Scientist: The target is a cupin type-2 domain-containing protein from Synechococcales, possibly one domain of it. The binder is a 64-residue minibinder. Both sequences first.

Target sequence: MWKGKEVRPKKIIRLHDEIRSDFYEQSDLSPEGLDWKKPTKKINAEVPKGRLKPMEEISDGFIDEIVNFKGTKRHVIANLGIRKAGTRVGIHVHENDGITFVLKGKGEITDFVEGSERSLNKQGDYYFMPRNVPMSASNLSGSDMTLLDLFVTDISTPLITIIEPGYPGYRNPVL

Starting binder, the first parent sequence: MKKFKRIKKFSEEDKGIVERLRSIYKKIEKKLDELSKSDPDRKEDLERQKDMLEVLKELLDRIS

Backbone model:
């Protein structure tokens, strides 16, 4: 019989706070190969200026497990949510590799990744979120899209770092 | 990592999501195999994607 395992993990609460509640200017990010004080002109010019909004949470930590993979412990976190029609996330970087699965919806997700051609992703597709590369995902369709963002991480790092000024969670300079 | 049941953690809607993940996983696995044969310049990137899929596969097998 199952009992009490539905308690929200502290890590999920921390990630929510860092992604959705904090607002700060980028100045301390040092992704390899990125001048984050001068955001790349390519992805910044290509990402549409639609409504900036995080995914609506359905189930953060839909997968939240420690696994032993190739002799090391890895933390696997998958967050389930809805990318509302006509919205996008701010330009951001992941410190860990991730994959987004497009689970449900009649539209498509346009994924903008620095150094790559944009990709169009419909229900049943996936796209890779390479670490340390600026990116943004947009739902330019008229239909809400259900996504699962999967990361294999070190528990001590945030899942997402916003590098677009004016988007919630944008990092402030250290004072 | 422990073996377990996931029924209380996965409602009927959650089970549908898991089955969609299994379907998508199979498509990705096939595509990565094809890309590995045709695009050696992406070797490091493809290996990282394969590693993530192996982790996902291990978890999905345990949920069964």

Scientist: What does the site look like?

Colleague: Mostly strands, with a greasy surface: the target's F62, V67, F69, V76, I99, F101, F128, L150 and V152. Charged residues sit among them: E65, K70, R74, D97 and R131. The binder's first helix lies over F62 and F101, and its second runs across F69, I99 and F128. Nobody has measured any of this; the structures and the binding outcomes alike are computed.

Scientist: The first candidate carries K2H and K5P, both in the N-terminal loop. What do those lysines do?

Colleague: Neither has a lasting contact with the target. The predicted effect is neutral, so the parent sequence stays. H2 and P5 don't reach the target either, which probably explains the small response.

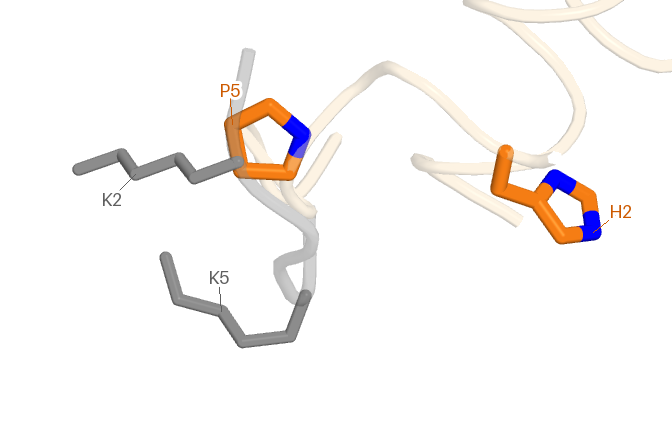
Close-up of K2H and K5P, old side chains gray and new ones orange, with the old binder laid onto the new pose and no target residue (blue) close enough to be drawn. Throughout, dashed lines are the polar contacts of just the one model drawn; the text counts only contacts that most of the models share.

Scientist: Next, S11N near the start of helix 1, with D51F in helix 2.

Colleague: S11 touches nothing steadily. D51 lies against the target's F69 and forms a salt bridge with its K70. This candidate is predicted to strengthen binding by a large margin, and it becomes the parent sequence. F51 covers the target's F69 and R74, while the binder's E54 now pairs with K70. N11 still makes no steady contact, so the contacts point to F51, an aromatic ring on a greasy patch, though the two edits aren't tested apart.

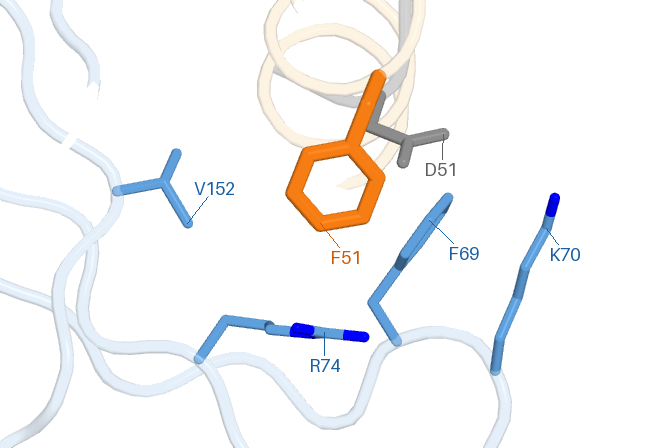
Close-up of D51F beside the target's F69, K70, R74 and V152.

Scientist: Then four edits: F4L and I7M in the loop, D14E and R20E in helix 1.

Colleague: F4 only grazes the target's E65 and I66, I7 sits on I63, and D14 covers F62. R20 hydrogen-bonds to the backbone of L103, close to the like-charged K104. The candidate ranks level with the parent sequence, which is kept. L4 loses its slight contact, M7 moves to E65, E14 stays on F62, and E20 merely grazes L103. Perhaps losing the clash of charge with K104 offsets the lost hydrogen bond.

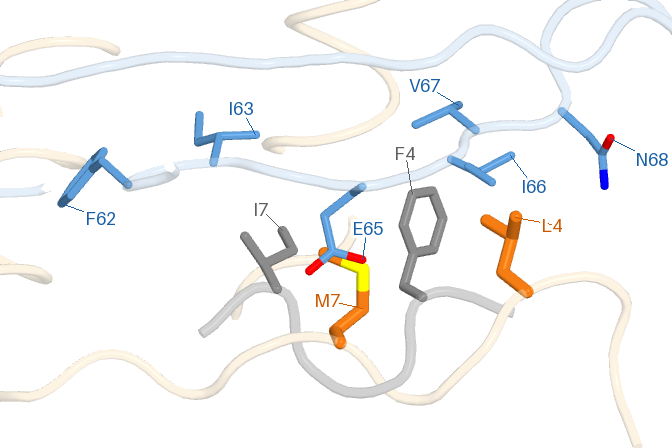
Close-up of F4L and I7M beside the target's F62, I63, E65, I66, V67 and N68.

Scientist: Two tyrosines in helix 2: Q49Y and L56Y.

Colleague: Q49 hydrogen-bonds to the target's Y126 and lies on F128; L56 sits between F101 and L150. The candidate is predicted to weaken binding, and the parent sequence stands. Y49 reaches D97 and F128 but loses the hydrogen bond, and Y56 lets go of L150. The binder also shifts, and three helix 1 residues leave F62. A likely reason is that tyrosine, bulkier and more polar, suits leucine's greasy place poorly.

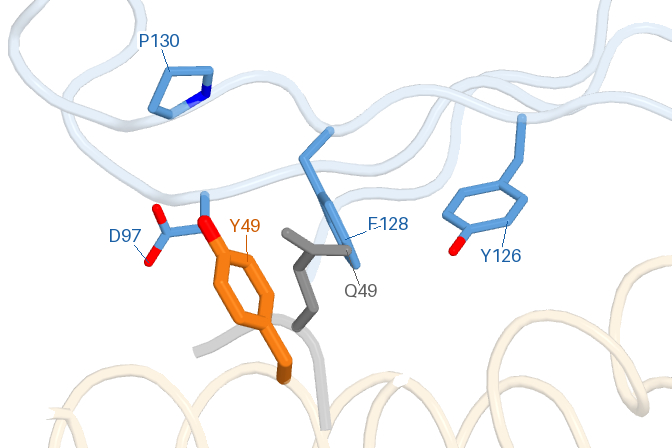
Close-up of Q49Y beside the target's D97, Y126, F128 and P130.

Scientist: Now R48N, E54G and L59F, all in helix 2.

Colleague: R48 pairs with the target's D97 and lies on F128, with R131's like charge nearby. E54 pairs with K70 and touches F69. L59 covers I63, E65, V67 and V76. By the score this candidate is far inferior, so it goes no further. N48 and G54 keep only faint contacts, and F59 loses V67 and V76. The pose shifts too. Losing two salt bridges at once is a plausible cause, but the three edits can't be separated.

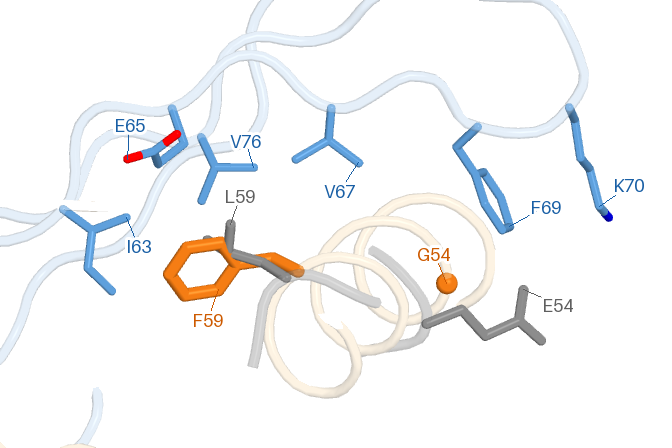
Close-up of E54G and L59F beside the target's I63, E65, V67, F69, K70 and V76.

Scientist: Q49N, F51H and E58R come next.

Colleague: Q49 still bonds to the target's Y126 and lies on F128, F51 covers F69 and R74, and E58 rests on F69. The predicted effect is strongly negative, and the parent sequence is unchanged. The model can't place this variant reliably, so there are no new contacts to read. Histidine is more polar than phenylalanine, which may suit F69 less, but the blame can't be assigned.

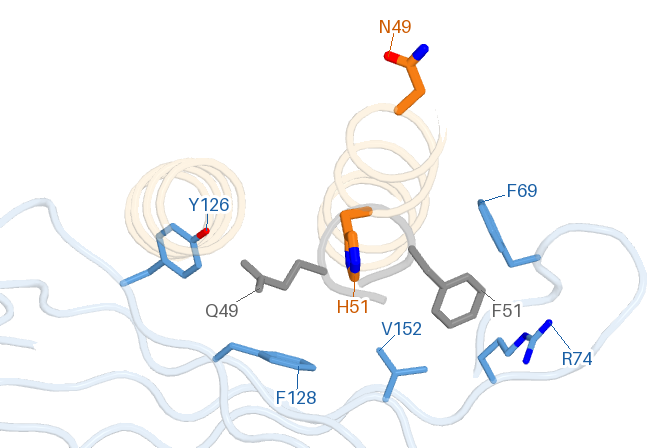
Close-up of Q49N and F51H, the variant laid onto the earlier design's pose, with the target's F69, R74, Y126, F128 and V152.

Scientist: What about F4Y, R20E, M52Q and V55L together?

Colleague: F4 and R20 are as before. M52 fills a space lined by the target's D97, G98, I99, F151 and V152, and V55 lies on F69 and V152. The candidate ranks much worse and is dropped. Y4 settles on I66, E20 loses its hydrogen bond, and L55 adds V76. Q52 bonds to the backbone of D97 but leaves F151. Putting a polar side chain in a largely greasy space may cost more than that bond returns.

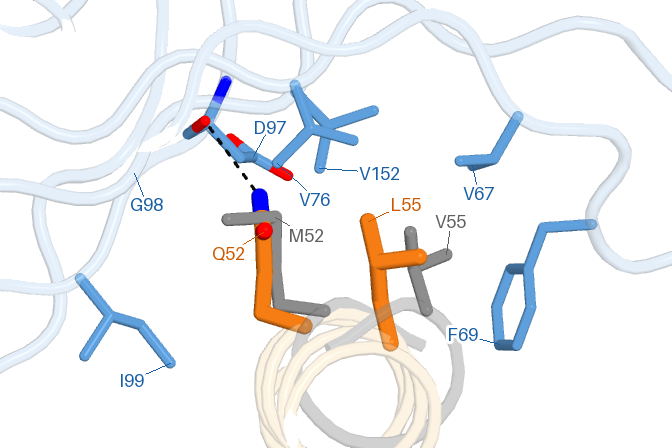
Close-up of M52Q and V55L beside the target's V67, F69, V76, D97, G98, I99 and V152.

Scientist: Position 52 again: M52D, paired with L59W.

Colleague: M52 has the same neighbours as before, and L59 still covers the target's I63, E65, V67 and V76. The pair is predicted to destabilize the complex severely, and the parent sequence remains. No trustworthy pose comes out, so the new contacts are unknown. An acid at 52 would sit among greasy residues and near the target's own acid, D97, which is a likely problem; W59's share is unclear.

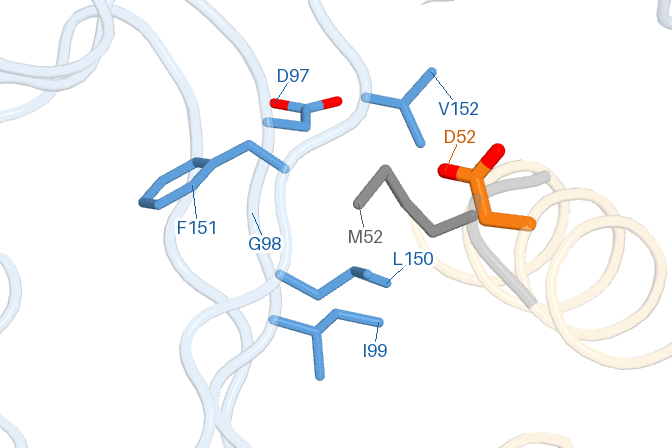
Close-up of M52D, the variant laid onto the earlier design's pose, with the target's D97, G98, I99, L150, F151 and V152.

Scientist: Helix 1 now: D14E, V18L and I24M.

Colleague: D14 and V18 both lie on the target's F62, and I24 touches F101, L103 and G124. This one ranks better, and it is the new parent sequence. E14 and L18 stay on F62, while M24 keeps F101 and G124 but gives up L103. The contacts don't explain the gain; all that shows is that each swap keeps its residue's character.

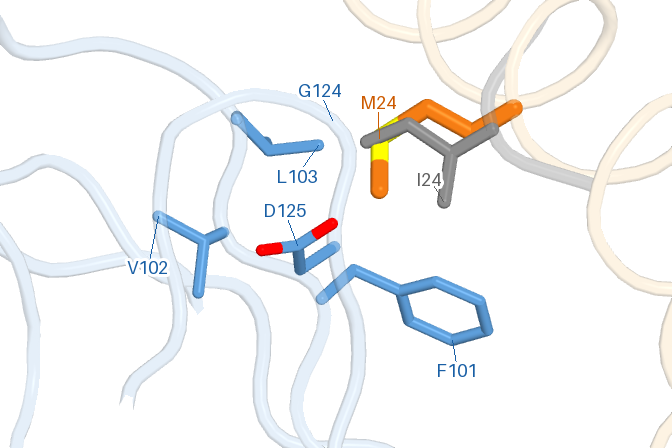
Close-up of I24M beside the target's F101, V102, L103, G124 and D125.

Scientist: From that parent, Q49E, M52S and L53W.

Colleague: Q49 bonds to the target's Y126 and touches F128. M52 now reaches L150 as well as its earlier neighbours, and L53 lies on I99 and F101. The candidate is predicted to weaken binding and isn't carried forward. E49 keeps its contacts and W53 adds Y126, but S52 holds only I99. Serine is probably too small and polar to replace methionine here.

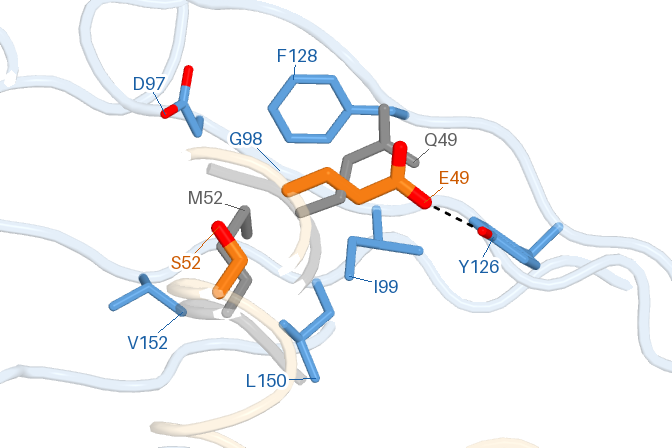
Close-up of Q49E and M52S beside the target's D97, G98, I99, Y126, F128, L150 and V152.

Scientist: Four at once: R20L, Q49F, F51Y and E54P.

Colleague: R20 bonds to the target's L103 backbone, Q49 to Y126. F51 covers F69 and R74, and E54 pairs with K70. By the score the candidate is far inferior, and the parent sequence holds. F49 spreads from D97 to P130, and Y51 keeps its contacts and adds a hydrogen bond to R74. Yet L20 and F49 lose their hydrogen bonds, P54 loses its salt bridge, and the pose shifts. More contact at 49 evidently doesn't rescue the set; the lost charge pair at 54 may contribute.

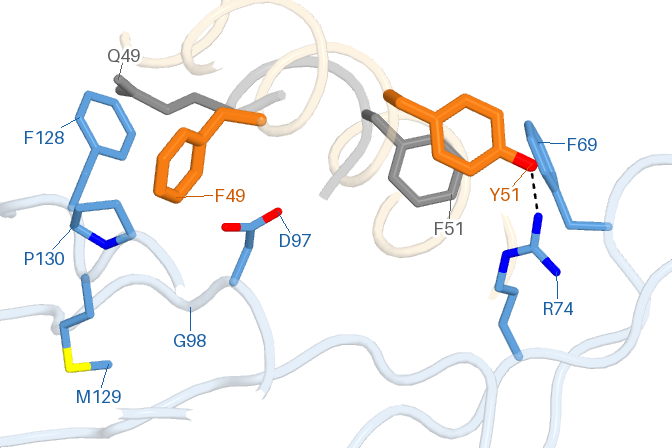
Close-up of Q49F and F51Y beside the target's F69, R74, D97, G98, F128, M129 and P130.

Scientist: M24N, R48K and L53F?

Colleague: M24 lies on the target's F101 and G124, R48 pairs with D97, and L53 sits on I99 and F101. The predicted effect is strongly negative, so the parent sequence stays. K48 preserves the salt bridge and F53 gains Y126, but N24 loses F101 and the pose shifts. Polar asparagine is a poor match for F101, which may be part of the answer.

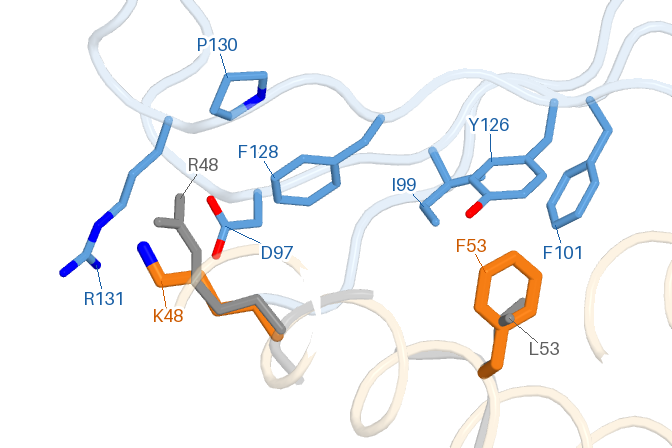
Close-up of R48K and L53F beside the target's D97, I99, F101, Y126, F128, P130 and R131.

Scientist: Then R20E, I28A, D45Y and Q49P.

Colleague: R20 and Q49 make their usual hydrogen bonds, I28 touches the target's F101 and Y126, and D45 lies on F128. The score hardly moves, and the parent sequence is retained. E20 and P49 lose their hydrogen bonds, A28 keeps only Y126, and Y45 stays on F128. In this set, at least, neither hydrogen bond looks indispensable.

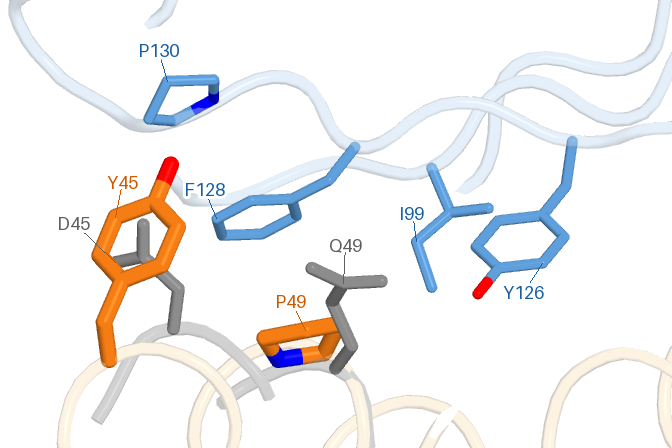
Close-up of D45Y and Q49P beside the target's I99, Y126, F128 and P130.

Scientist: Y25V and E29I in helix 1, with V55A and L59V in helix 2.

Colleague: Y25 and E29 have no steady contact. V55 lies on the target's F69 and V152, and L59 on I63, E65, V67 and V76. The candidate is predicted to strengthen binding, and it replaces the parent sequence. V25 now reaches F101, A55 keeps both neighbours, and V59 gives up only I63; I29 touches nothing. Small greasy side chains seem to suit this surface, though no single edit can claim the gain.

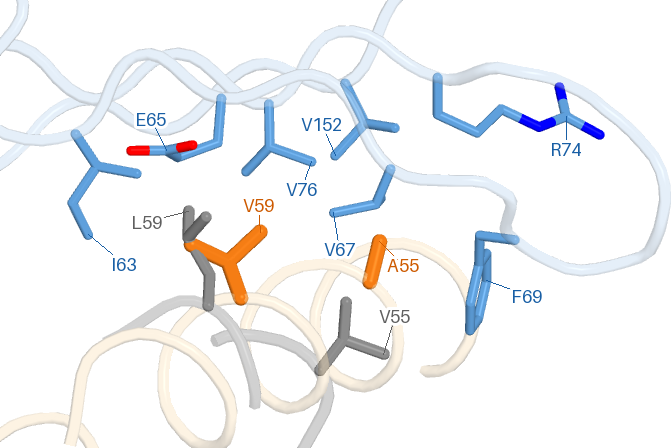
Close-up of V55A and L59V beside the target's I63, E65, V67, F69, R74, V76 and V152.

Scientist: On the new parent, K8R, F10Y and M52I.

Colleague: K8 bonds to the backbone of the target's G61 and F62, F10 lies on F62, and M52 fills its greasy space. The candidate ranks about equal, so nothing changes. R8 keeps both bonds, Y10 adds one to F62's backbone, and I52 trades F151 for F128. Like replaces like at 8 and 52, a reasonable explanation for the flat result.

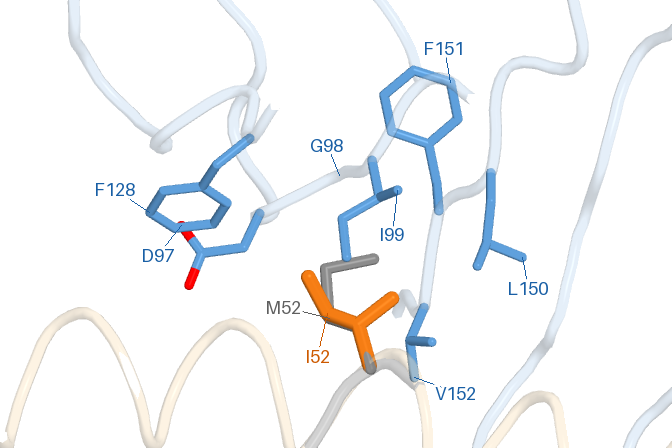
Close-up of M52I beside the target's D97, G98, I99, F128, L150, F151 and V152.

Scientist: K8F with V25L?

Colleague: K8 makes those two backbone hydrogen bonds, and V25 lies on the target's F101. The pair is inferior by the score and is set aside. L25 stays on F101, but F8 swaps both hydrogen bonds for contact with E65. That loss is the likelier cause, since R8 kept the bonds without harm.

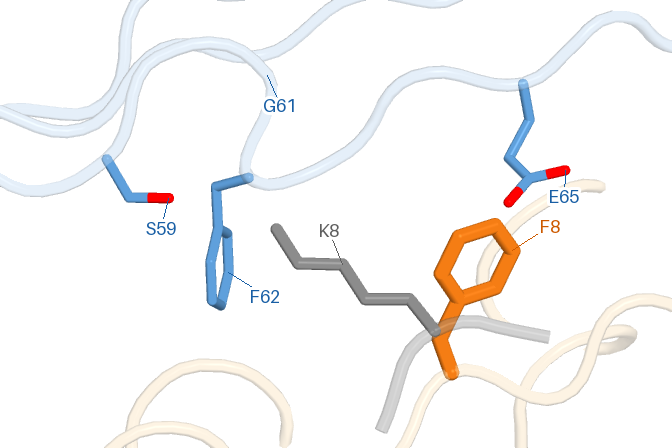
Close-up of K8F beside the target's S59, G61, F62 and E65.

Scientist: E44F, Q49L and V59M, all in helix 2.

Colleague: E44 touches nothing, Q49 bonds to the target's Y126 and lies on F128, and V59 covers E65, V67 and V76. This is predicted to weaken binding greatly, and the parent sequence stays. F44 is still idle, L49 keeps only F128, and M59 exchanges V76 for I63. The pose shifts, and M24, V25 and R48 each lose a contact. The contacts don't show which edit matters most.

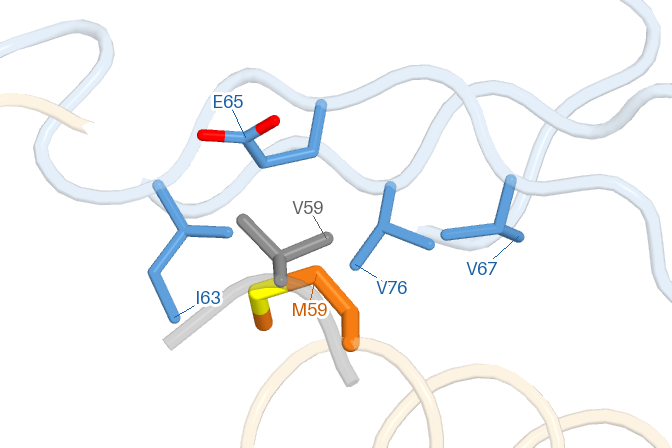
Close-up of V59M beside the target's I63, E65, V67 and V76.

Scientist: I28L and R42F?

Colleague: I28 lies on the target's Y126; R42 has no steady contact. The predicted effect is negligible, and the parent sequence is kept. L28 stays on Y126 and F42 remains idle. The pose shifts and a few helix 1 contacts disappear, yet the ranking holds. Swapping one greasy residue for another at 28 is a mild change.

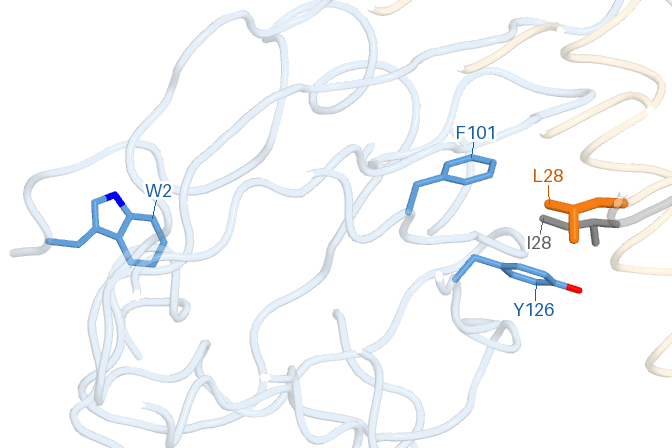
Close-up of I28L beside the target's W2, F101 and Y126.

Scientist: And F10E, L46F, R48Q and Q49D?

Colleague: F10 lies on the target's F62, L46 is idle, R48 pairs with D97, and Q49 bonds to Y126. The candidate ranks far worse, and the parent sequence survives. E10 drops F62, Q48 loses the salt bridge, and D49 keeps only faint contacts. F46 reaches V7, and the binder's R42 pairs with E6, without rescuing the set. Losing both a greasy contact and a charge pair is a plausible cause.

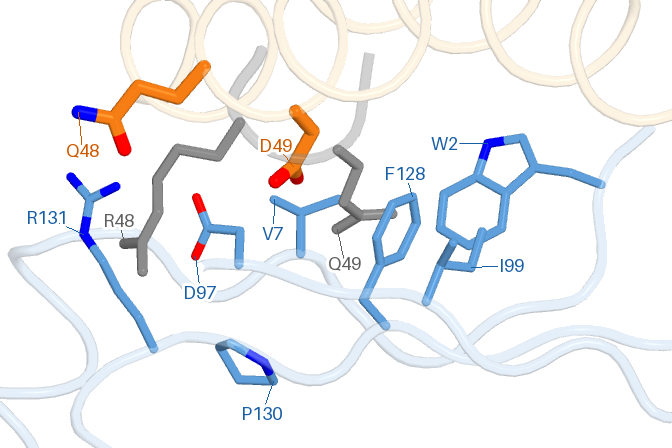
Close-up of R48Q and Q49D beside the target's W2, V7, D97, I99, F128, P130 and R131.

Scientist: So which design finishes on top?

Colleague: The one with Y25V, E29I, V55A and L59V, built on the two earlier gains. It ranks far better than the start.

Final binder sequence: MKKFKRIKKFNEEEKGILERLRSMVKKIIKKLDELSKSDPDRKEDLERQKFMLEALKEVLDRIS

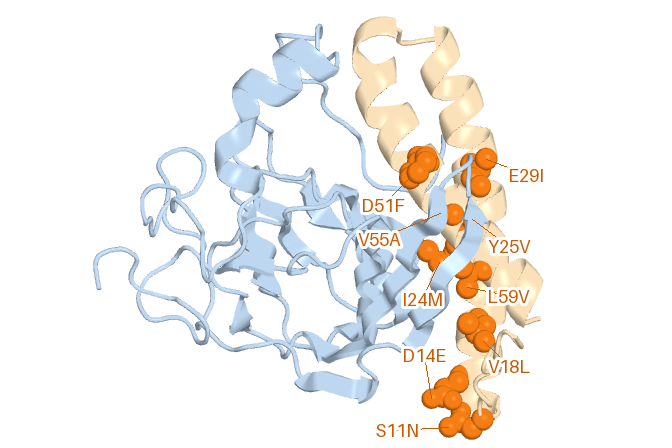
The whole final complex, target pale blue and binder pale orange, with the side chains that differ from the start as orange spheres.

Scientist: What does this target want from a binder?

Colleague: The predictions favor a greasy face with charges at selected points. On the binder, F10, L18, M24 and V25 cover the target's F62 and F101, and polar replacements at 10 and 24 appear only in losing sets. Position 51 favors phenylalanine over F69; histidine and tyrosine there both come in sets that fail. Position 52 wants a sizeable greasy side chain: methionine and isoleucine rank alike, while serine, glutamine and aspartate all sit in weaker candidates.

Scientist: And the rest of helix 2?

Colleague: Small residues look favorable at 55 and 59, alanine and valine; every larger replacement there falls in a losing set. L56 seems better left greasy than made tyrosine. R48 and E54 look worth keeping for their pairs with the target's D97 and K70, though K48 keeps its pair in a set that still fails. At position 8, a basic residue that bonds to the backbone of G61 and F62 is favored over phenylalanine.

Scientist: Where is there freedom?

Colleague: R20E passes twice without a predicted penalty, and position 28 accepts alanine or leucine. Q49 is less certain: proline is tolerated in one set, but every other replacement comes in a weaker candidate. What to avoid is acids or small polar residues against the greasy strands, and extra bulk at 59. Most edits come in groups, so these are leanings, not proofs.